Student: How does a nanobody grip a site that mixes exposed hydrophobic side chains with polar and charged groups, which need new partners when they lose water? That is the problem posed by this SH3b domain-containing protein from Streptomycetaceae.

The target is: MNCNWDPNRGTTGVSIVTTKSIKLRYGPAAGCGFIGLSDMSVPTQLWAVCKYRNPDSGNTWYYVDPDESTWRKGWIYSGNVKVGSGTIPNC

The starting nanobody is: QVQLQESGGGLVEAGGSLRLSCLGSGLVDRINWVGWFRQAPGKEREFVASILTLVGSTNYADSVKGRFTISRDNAKNTVYLQMSSLKPEDTAVYYCAGQVGPGLFVWGQGTQVTVSS

Structure prediction before any mutation:
Amino acid sequence: MNCNWDPNRGTTGVSIVTTKSIKLRYGPAAGCGFIGLSDMSVPTQLWAVCKYRNPDSGNTWYYVDPDESTWRKGWIYSGNVKVGSGTIPNC
Amino acid sequence: QVQLQESGGGLVEAGGSLRLSCLGSGLVDRINWVGWFRQAPGKEREFVASILTLVGSTNYADSVKGRFTISRDNAKNTVYLQMSSLKPEDTAVYYCAGQVGPGLFVWGQGTQVTVSS
């Protein structure tokens, strides 16, 4: 379980919108810790960077750009979002 | 590339209604956030309403809540602003904008709305 993974890829123009109040995580697994102190509101628009299928759980995770000068990129579970049109590359 | 074109502006009496349209072309299916802004002469452009079309969530400036409704017809790639109970202070050029990436917006050319008292 890699809970310290920051892919070095450019941000796409694919929108990812939260559907549950949640924080971004430091890695692509439910056991990874949350970034920051407060949940993102619903809805919050994020921008996709890349995607990863966790082979242990079978779950898909997105590395996302919050488009906020004070917030870092982080990981969000696909079940907590809706994803816009476009191609999201694998990490 | 995405292009936006407003239409539906005009002259209307106070208390009247107008429906503005923002027609998208090009890769418009990628635009999730669409907003309406307005600018009166000598004033800064101000936010009016927005929609996140992926989830249907809307947001309105306080000055237009209860009077204006933003909506989208995905089949027509068009976002609408239904304006009702218009007041002279709603007189402005109305612009639509679509967000195409982080901090990246495309703008229409604007449509004039004039509300006579």

Tutor: Every structure here is predicted, and every verdict on binding is computed from those models rather than measured. Numbering runs sequentially along each chain, with no antibody scheme.

In the binder's CDR1 loop, N32 hydrogen-bonds to target S15 and Q45. In CDR2, L52, L54, V55 and S57 cover a patch including target V17, P43 and V83. In CDR3, Q99, P102 and G103 meet the region around target W47 and D67.

Student: What does the binder mutant G101R+P102A do?

Tutor: It ranks far worse than the start. Originally, G101 grazes target W47 while P102 rests against T11, W47 and D67. The mutant cannot be placed reliably. Glycine and proline both shape backbones, so CDR3 may be distorted.

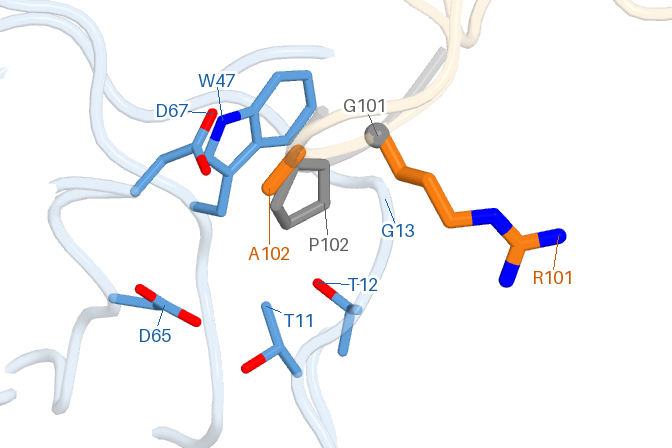
G101R+P102A is overlaid on the earlier pose near target T11, W47 and D67, with old side chains gray, new ones orange and target residues blue. Each close-up shows one of several predicted models, with close polar atoms joined by dashes; the text counts only contacts that most of the models share.

Student: And R30H+G101D?

Tutor: The calculation strongly disfavors it. Binder R30 only brushes target G13 and S85, and G101 makes similarly light contact, yet no dependable binding mode remains. Those contacts alone don't explain the loss.

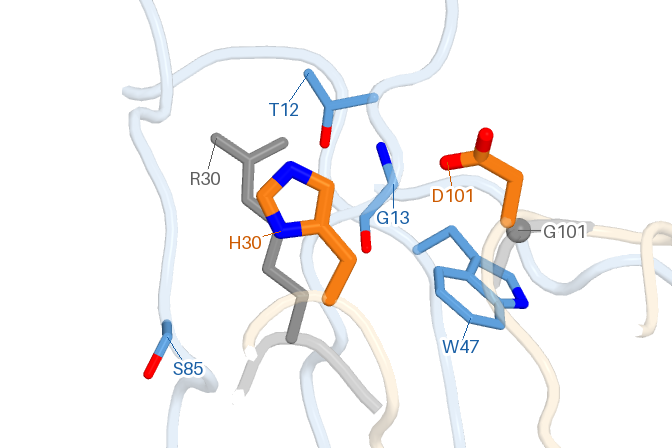
R30H+G101D is overlaid on the earlier pose beside target G13, W47 and S85.

Student: How about Q99N+G101R?

Tutor: It is predicted to impair binding severely. Binder Q99 hydrogen-bonds to target Q45 and D67 and lies against W47, whereas the mutant's placement is uncertain. The shorter asparagine may not reach, though G101R could also be responsible.

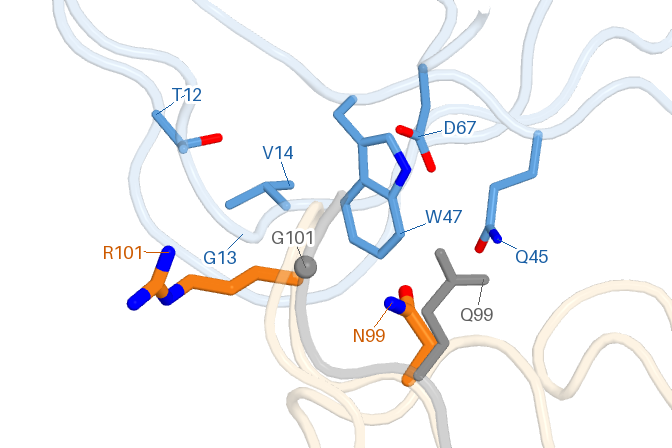
Q99N+G101R is superimposed on the earlier pose near target Q45, W47 and D67.

Student: What happens with R30F+P102L?

Tutor: It ranks far worse too, with no trustworthy pose. Both new residues are hydrophobic, but leucine lacks the ring that may hold binder P102 against target W47.

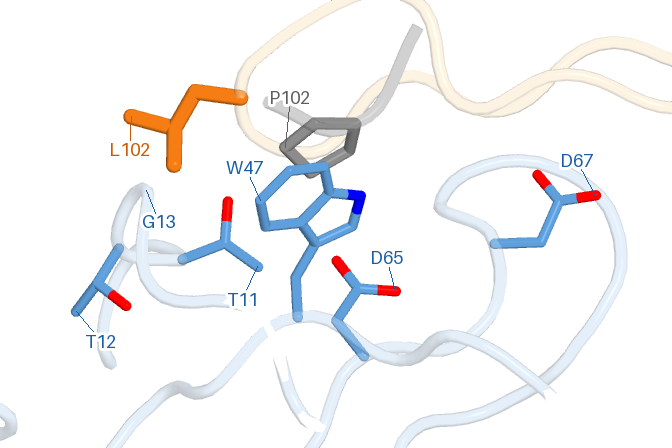
P102L appears with target T11, W47 and D67.

Student: What about N32S+V100T?

Tutor: This ranks better and becomes the running best. Binder S32 keeps the hydrogen bond to target Q45 but gives up asparagine's contacts with S15. T100, like valine, only skims G13 and W47. A smaller polar residue may fit position 32 more easily, but the contacts show no clear gain, and neither replacement is isolated.

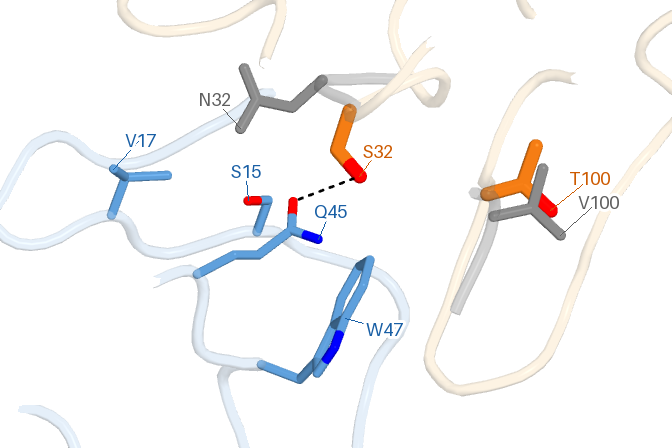
N32S+V100T is shown with target S15, Q45 and W47.

Student: How does V55L+P102H fare on that background?

Tutor: It is heavily disfavored by the calculation. Binder V55 sits against target V17 and P43, and P102 against W47 and D67. Larger residues might crowd those spots, but the mutant's pose is too uncertain to tell.

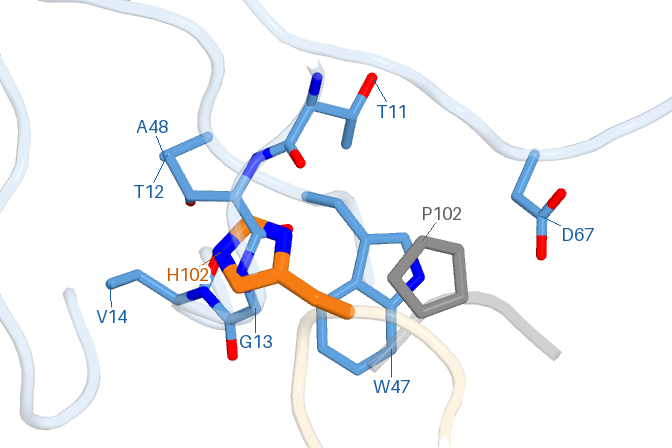
P102H is laid onto the earlier pose near target W47 and D67.

Student: And D29S+G103K?

Tutor: It is predicted to improve binding, and both replacements carry forward. In the previous running best, binder G103 only grazes target D67. K103 packs against that aspartate, forms a salt bridge with it, and makes hydrogen bonds involving each residue's backbone. S29 brushes target S85 just as D29 does. Charge pairing is the likely benefit, although D29S may contribute.

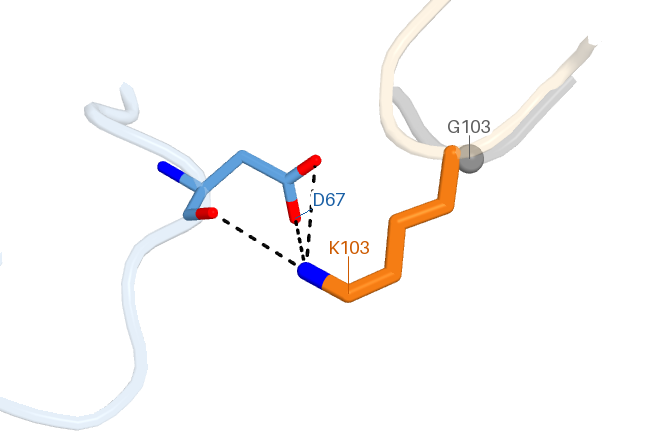
G103K is shown beside target D67.

Student: What does L54F+K103R give?

Tutor: It ranks worse. Binder F54 keeps leucine's packing partners but trades a backbone hydrogen bond to target K82 for packing, while binder V55 shifts from P43 to K82. R103 retains only its backbone hydrogen bond to D67, losing the salt bridge. Positive charge alone apparently doesn't guarantee that pairing.

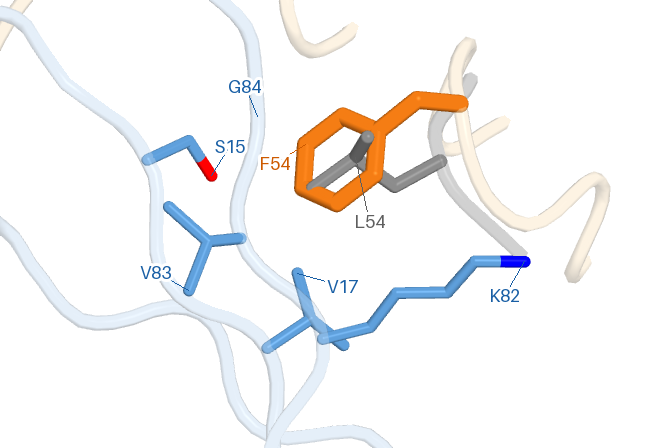
L54F appears among target S15, V17, K82, V83 and G84.

Student: How about L52I+G101T?

Tutor: The calculation disfavors it sharply. Binder L52 normally lies against target P43 and Q45, but this mutant finds no convincing pose. Both new side chains branch next to the backbone, which may strain their loops.

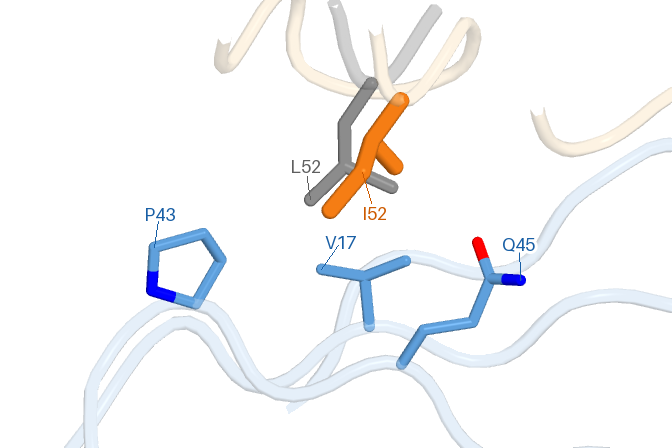
L52I is drawn with target V17, P43 and Q45.

Student: And S29T+S32W?

Tutor: That ranks far worse than the running best, and its contacts cannot be assigned reliably. Tryptophan is plausibly too bulky where binder S32 hydrogen-bonds to target Q45, while S29 has little contact to lose.

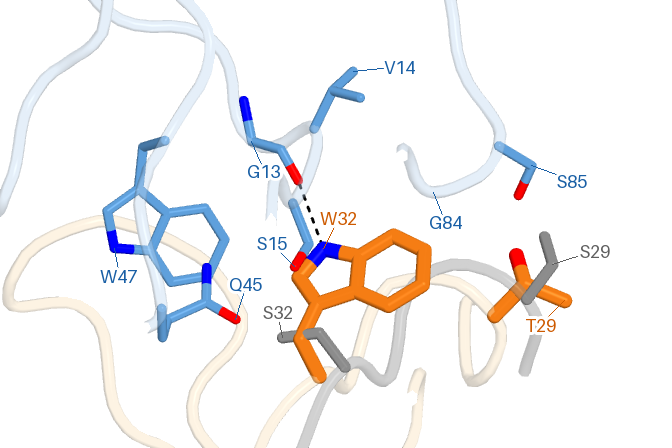
S29T+S32W is shown near target S15, Q45 and S85.

Student: What comes of W33R+T100V?

Tutor: It is favored by the calculation and becomes the running best, restoring the original valine. Before and after, binder position 33 only skims target Q45, and position 100 only skims G13 and W47. The contacts leave this gain unexplained.

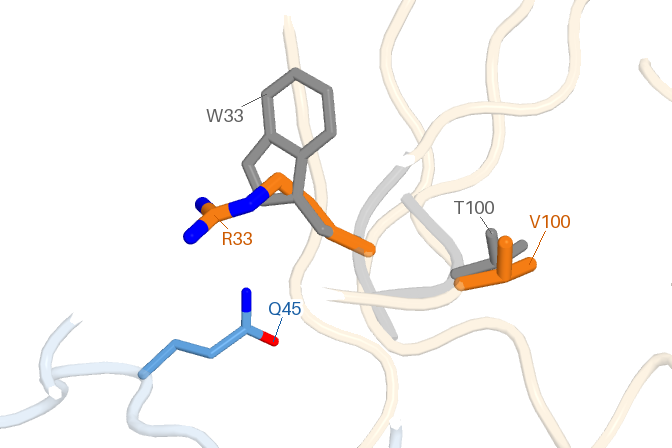
W33R+T100V is pictured with target Q45.

Student: What about S29R+V100A?

Tutor: It is predicted to impair binding. Both positions keep their faint contacts, and binder S32 gains packing on target W47. However, L52 loses its packing on Q45, and K103 its hydrogen bond to the D67 backbone, suggesting an indirect shift in the interface.

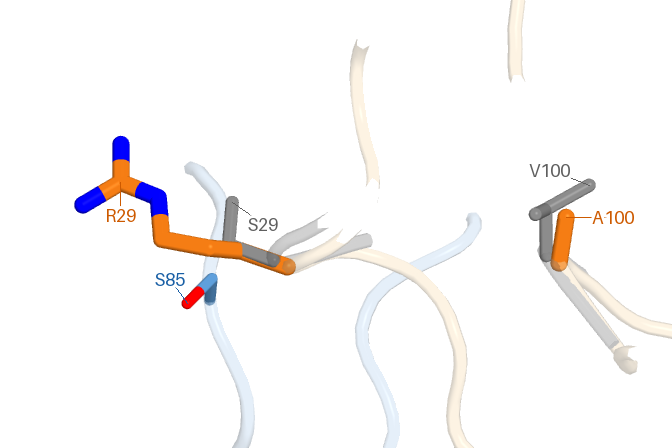
S29R+V100A appears with target S85.

Student: How does G101A+K103Y compare?

Tutor: It ranks far worse. Binder A101 grazes the same residues as glycine, but Y103 merely brushes target D67 and E68, without lysine's salt bridge or hydrogen bonds. Again binder S32 gains W47 and L52 loses Q45. Losing the charge pair probably matters, though alanine may add to the cost.

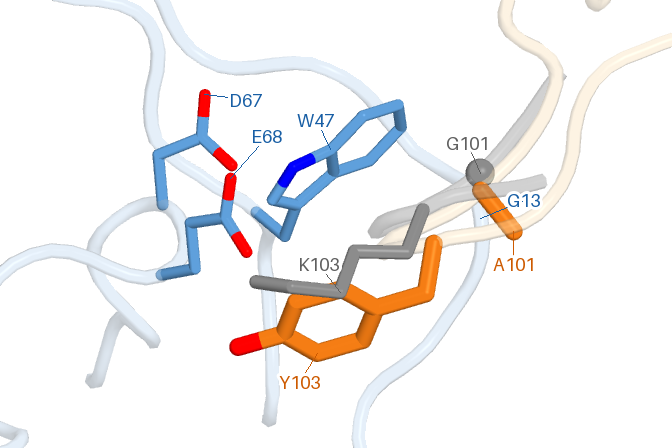
G101A+K103Y is drawn with target G13, W47, D67 and E68.

Student: And S32R+L54K?

Tutor: The calculation strongly disfavors it, yielding no credible pose. Binder L54 nestles against target V17, K82, V83 and G84, so lysine would bring charge to a largely nonpolar patch beside another lysine. Arginine may also overfill serine's place at target Q45.

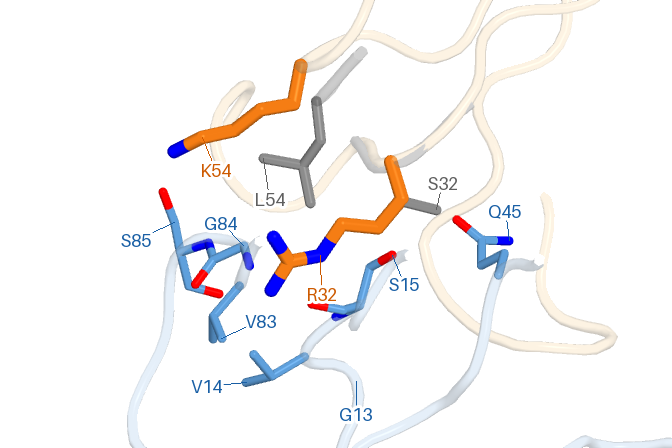
S32R+L54K is overlaid on the earlier pose near target Q45, V83 and G84.

Student: What does S29T+V55S do?

Tutor: It is predicted to impair binding greatly. Binder V55 packs against target V17 and P43, whereas S55 hardly reaches P43. K103 also loses its hydrogen bond to the D67 backbone. Since T29 keeps the light touch on S85, lost hydrophobic contact seems the likelier cause.

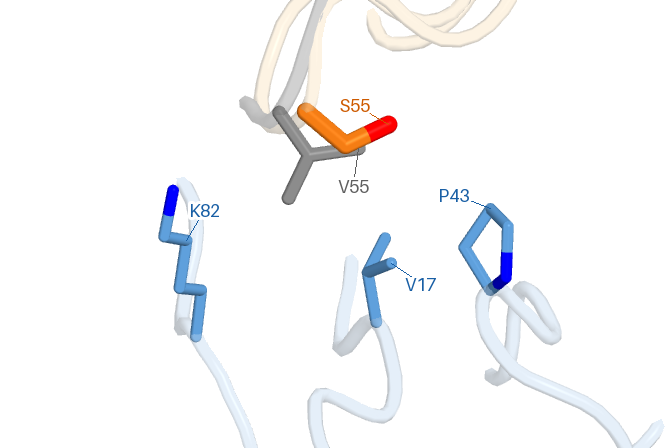
V55S is shown with target V17, P43 and K82.

Student: How about V55L+P102Y?

Tutor: This ranks far worse, with no reliable placement. Tyrosine may not fit where binder P102 meets target W47 and D67. Both mutants containing V55L also replace that proline, so leucine's own effect is unknown.

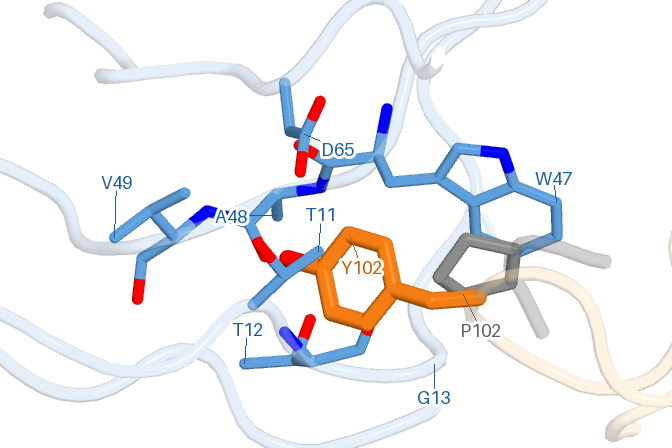
P102Y is superimposed on the earlier pose near target T11, W47 and D65.

Student: And Q99F+G101V?

Tutor: It is strongly disfavored by the calculation, and its binding mode is unresolved. Phenylalanine could in principle pack on target W47, but cannot reproduce binder Q99's hydrogen bond to Q45. Valine may also restrict the loop.

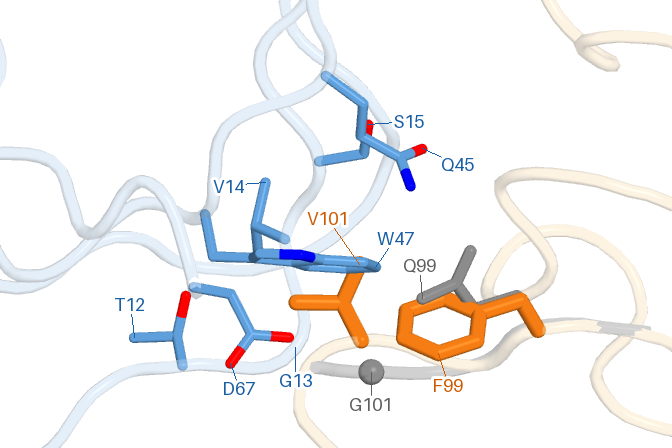
Q99F+G101V is laid onto the earlier pose beside target G13, Q45 and W47.

Student: What happens with L54I+G101D?

Tutor: It ranks far worse and lacks a dependable pose. Isoleucine keeps the hydrophobic character of binder L54 by target V17 and V83, so suspicion falls on losing glycine, though altered branching could matter too.

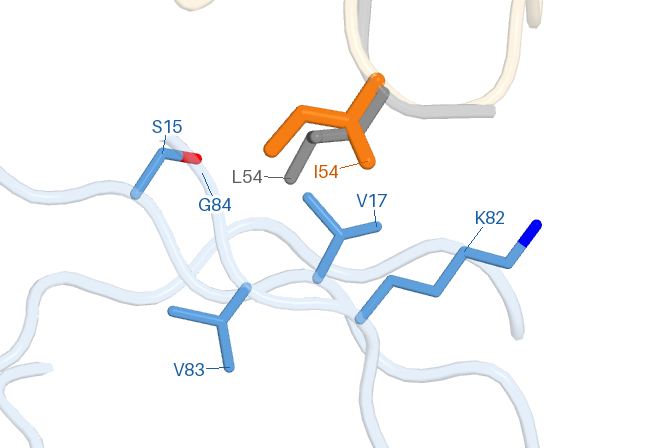
L54I appears among target V17, K82, V83 and G84.

Student: What about R33S+L52E?

Tutor: The pair is predicted to impair binding severely, leaving the pose uncertain. Binder R33 has little direct contact, but glutamate would put a charge where L52 packs against target P43 and Q45, probably at a cost in shedding water.

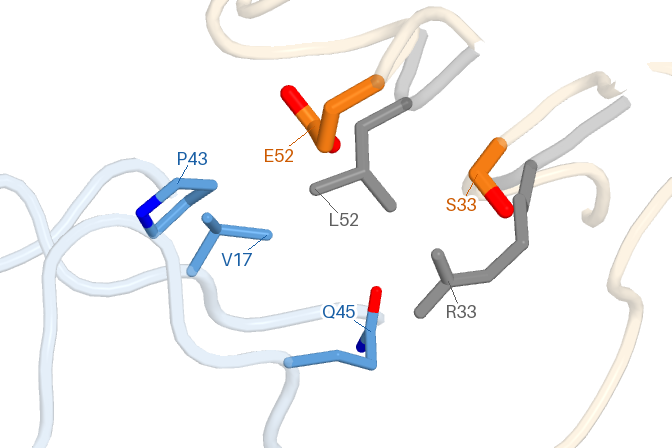
R33S+L52E is overlaid on the earlier pose near target V17, P43 and Q45.

Student: Which design is best overall?

Tutor: The one carrying D29S+N32S+W33R+G103K ranks far better than the start, and its interface is predicted with confidence.

Its sequence is: QVQLQESGGGLVEAGGSLRLSCLGSGLVSRISRVGWFRQAPGKEREFVASILTLVGSTNYADSVKGRFTISRDNAKNTVYLQMSSLKPEDTAVYYCAGQVGPKLFVWGQGTQVTVSS

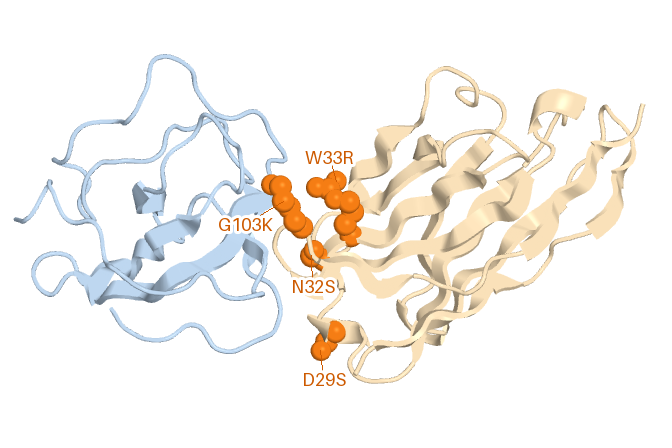
The whole final complex shows the target in pale blue and the binder in pale orange, with side chains that differ from the start as orange spheres.

Student: So what does this target want from a binder?

Tutor: The predictions favor aliphatic side chains at binder L52, L54 and V55, covering target V17, P43 and V83, with S57 alongside. They favor hydrogen-bonding partners for target Q45, small at S32 and longer at Q99. In CDR3, they favor Q99 and P102 against target W47, glycine at 101, and lysine at 103 to pair with target D67. Binder S29 and R33 belong to the favored design without a clear contact role.

They disfavor mutants that put polar or charged residues on the CDR2 hydrophobic patch, add bulk at 32, or replace Q99, G101, P102 or K103. Because the replacements all come in pairs, each single-position preference remains an inference.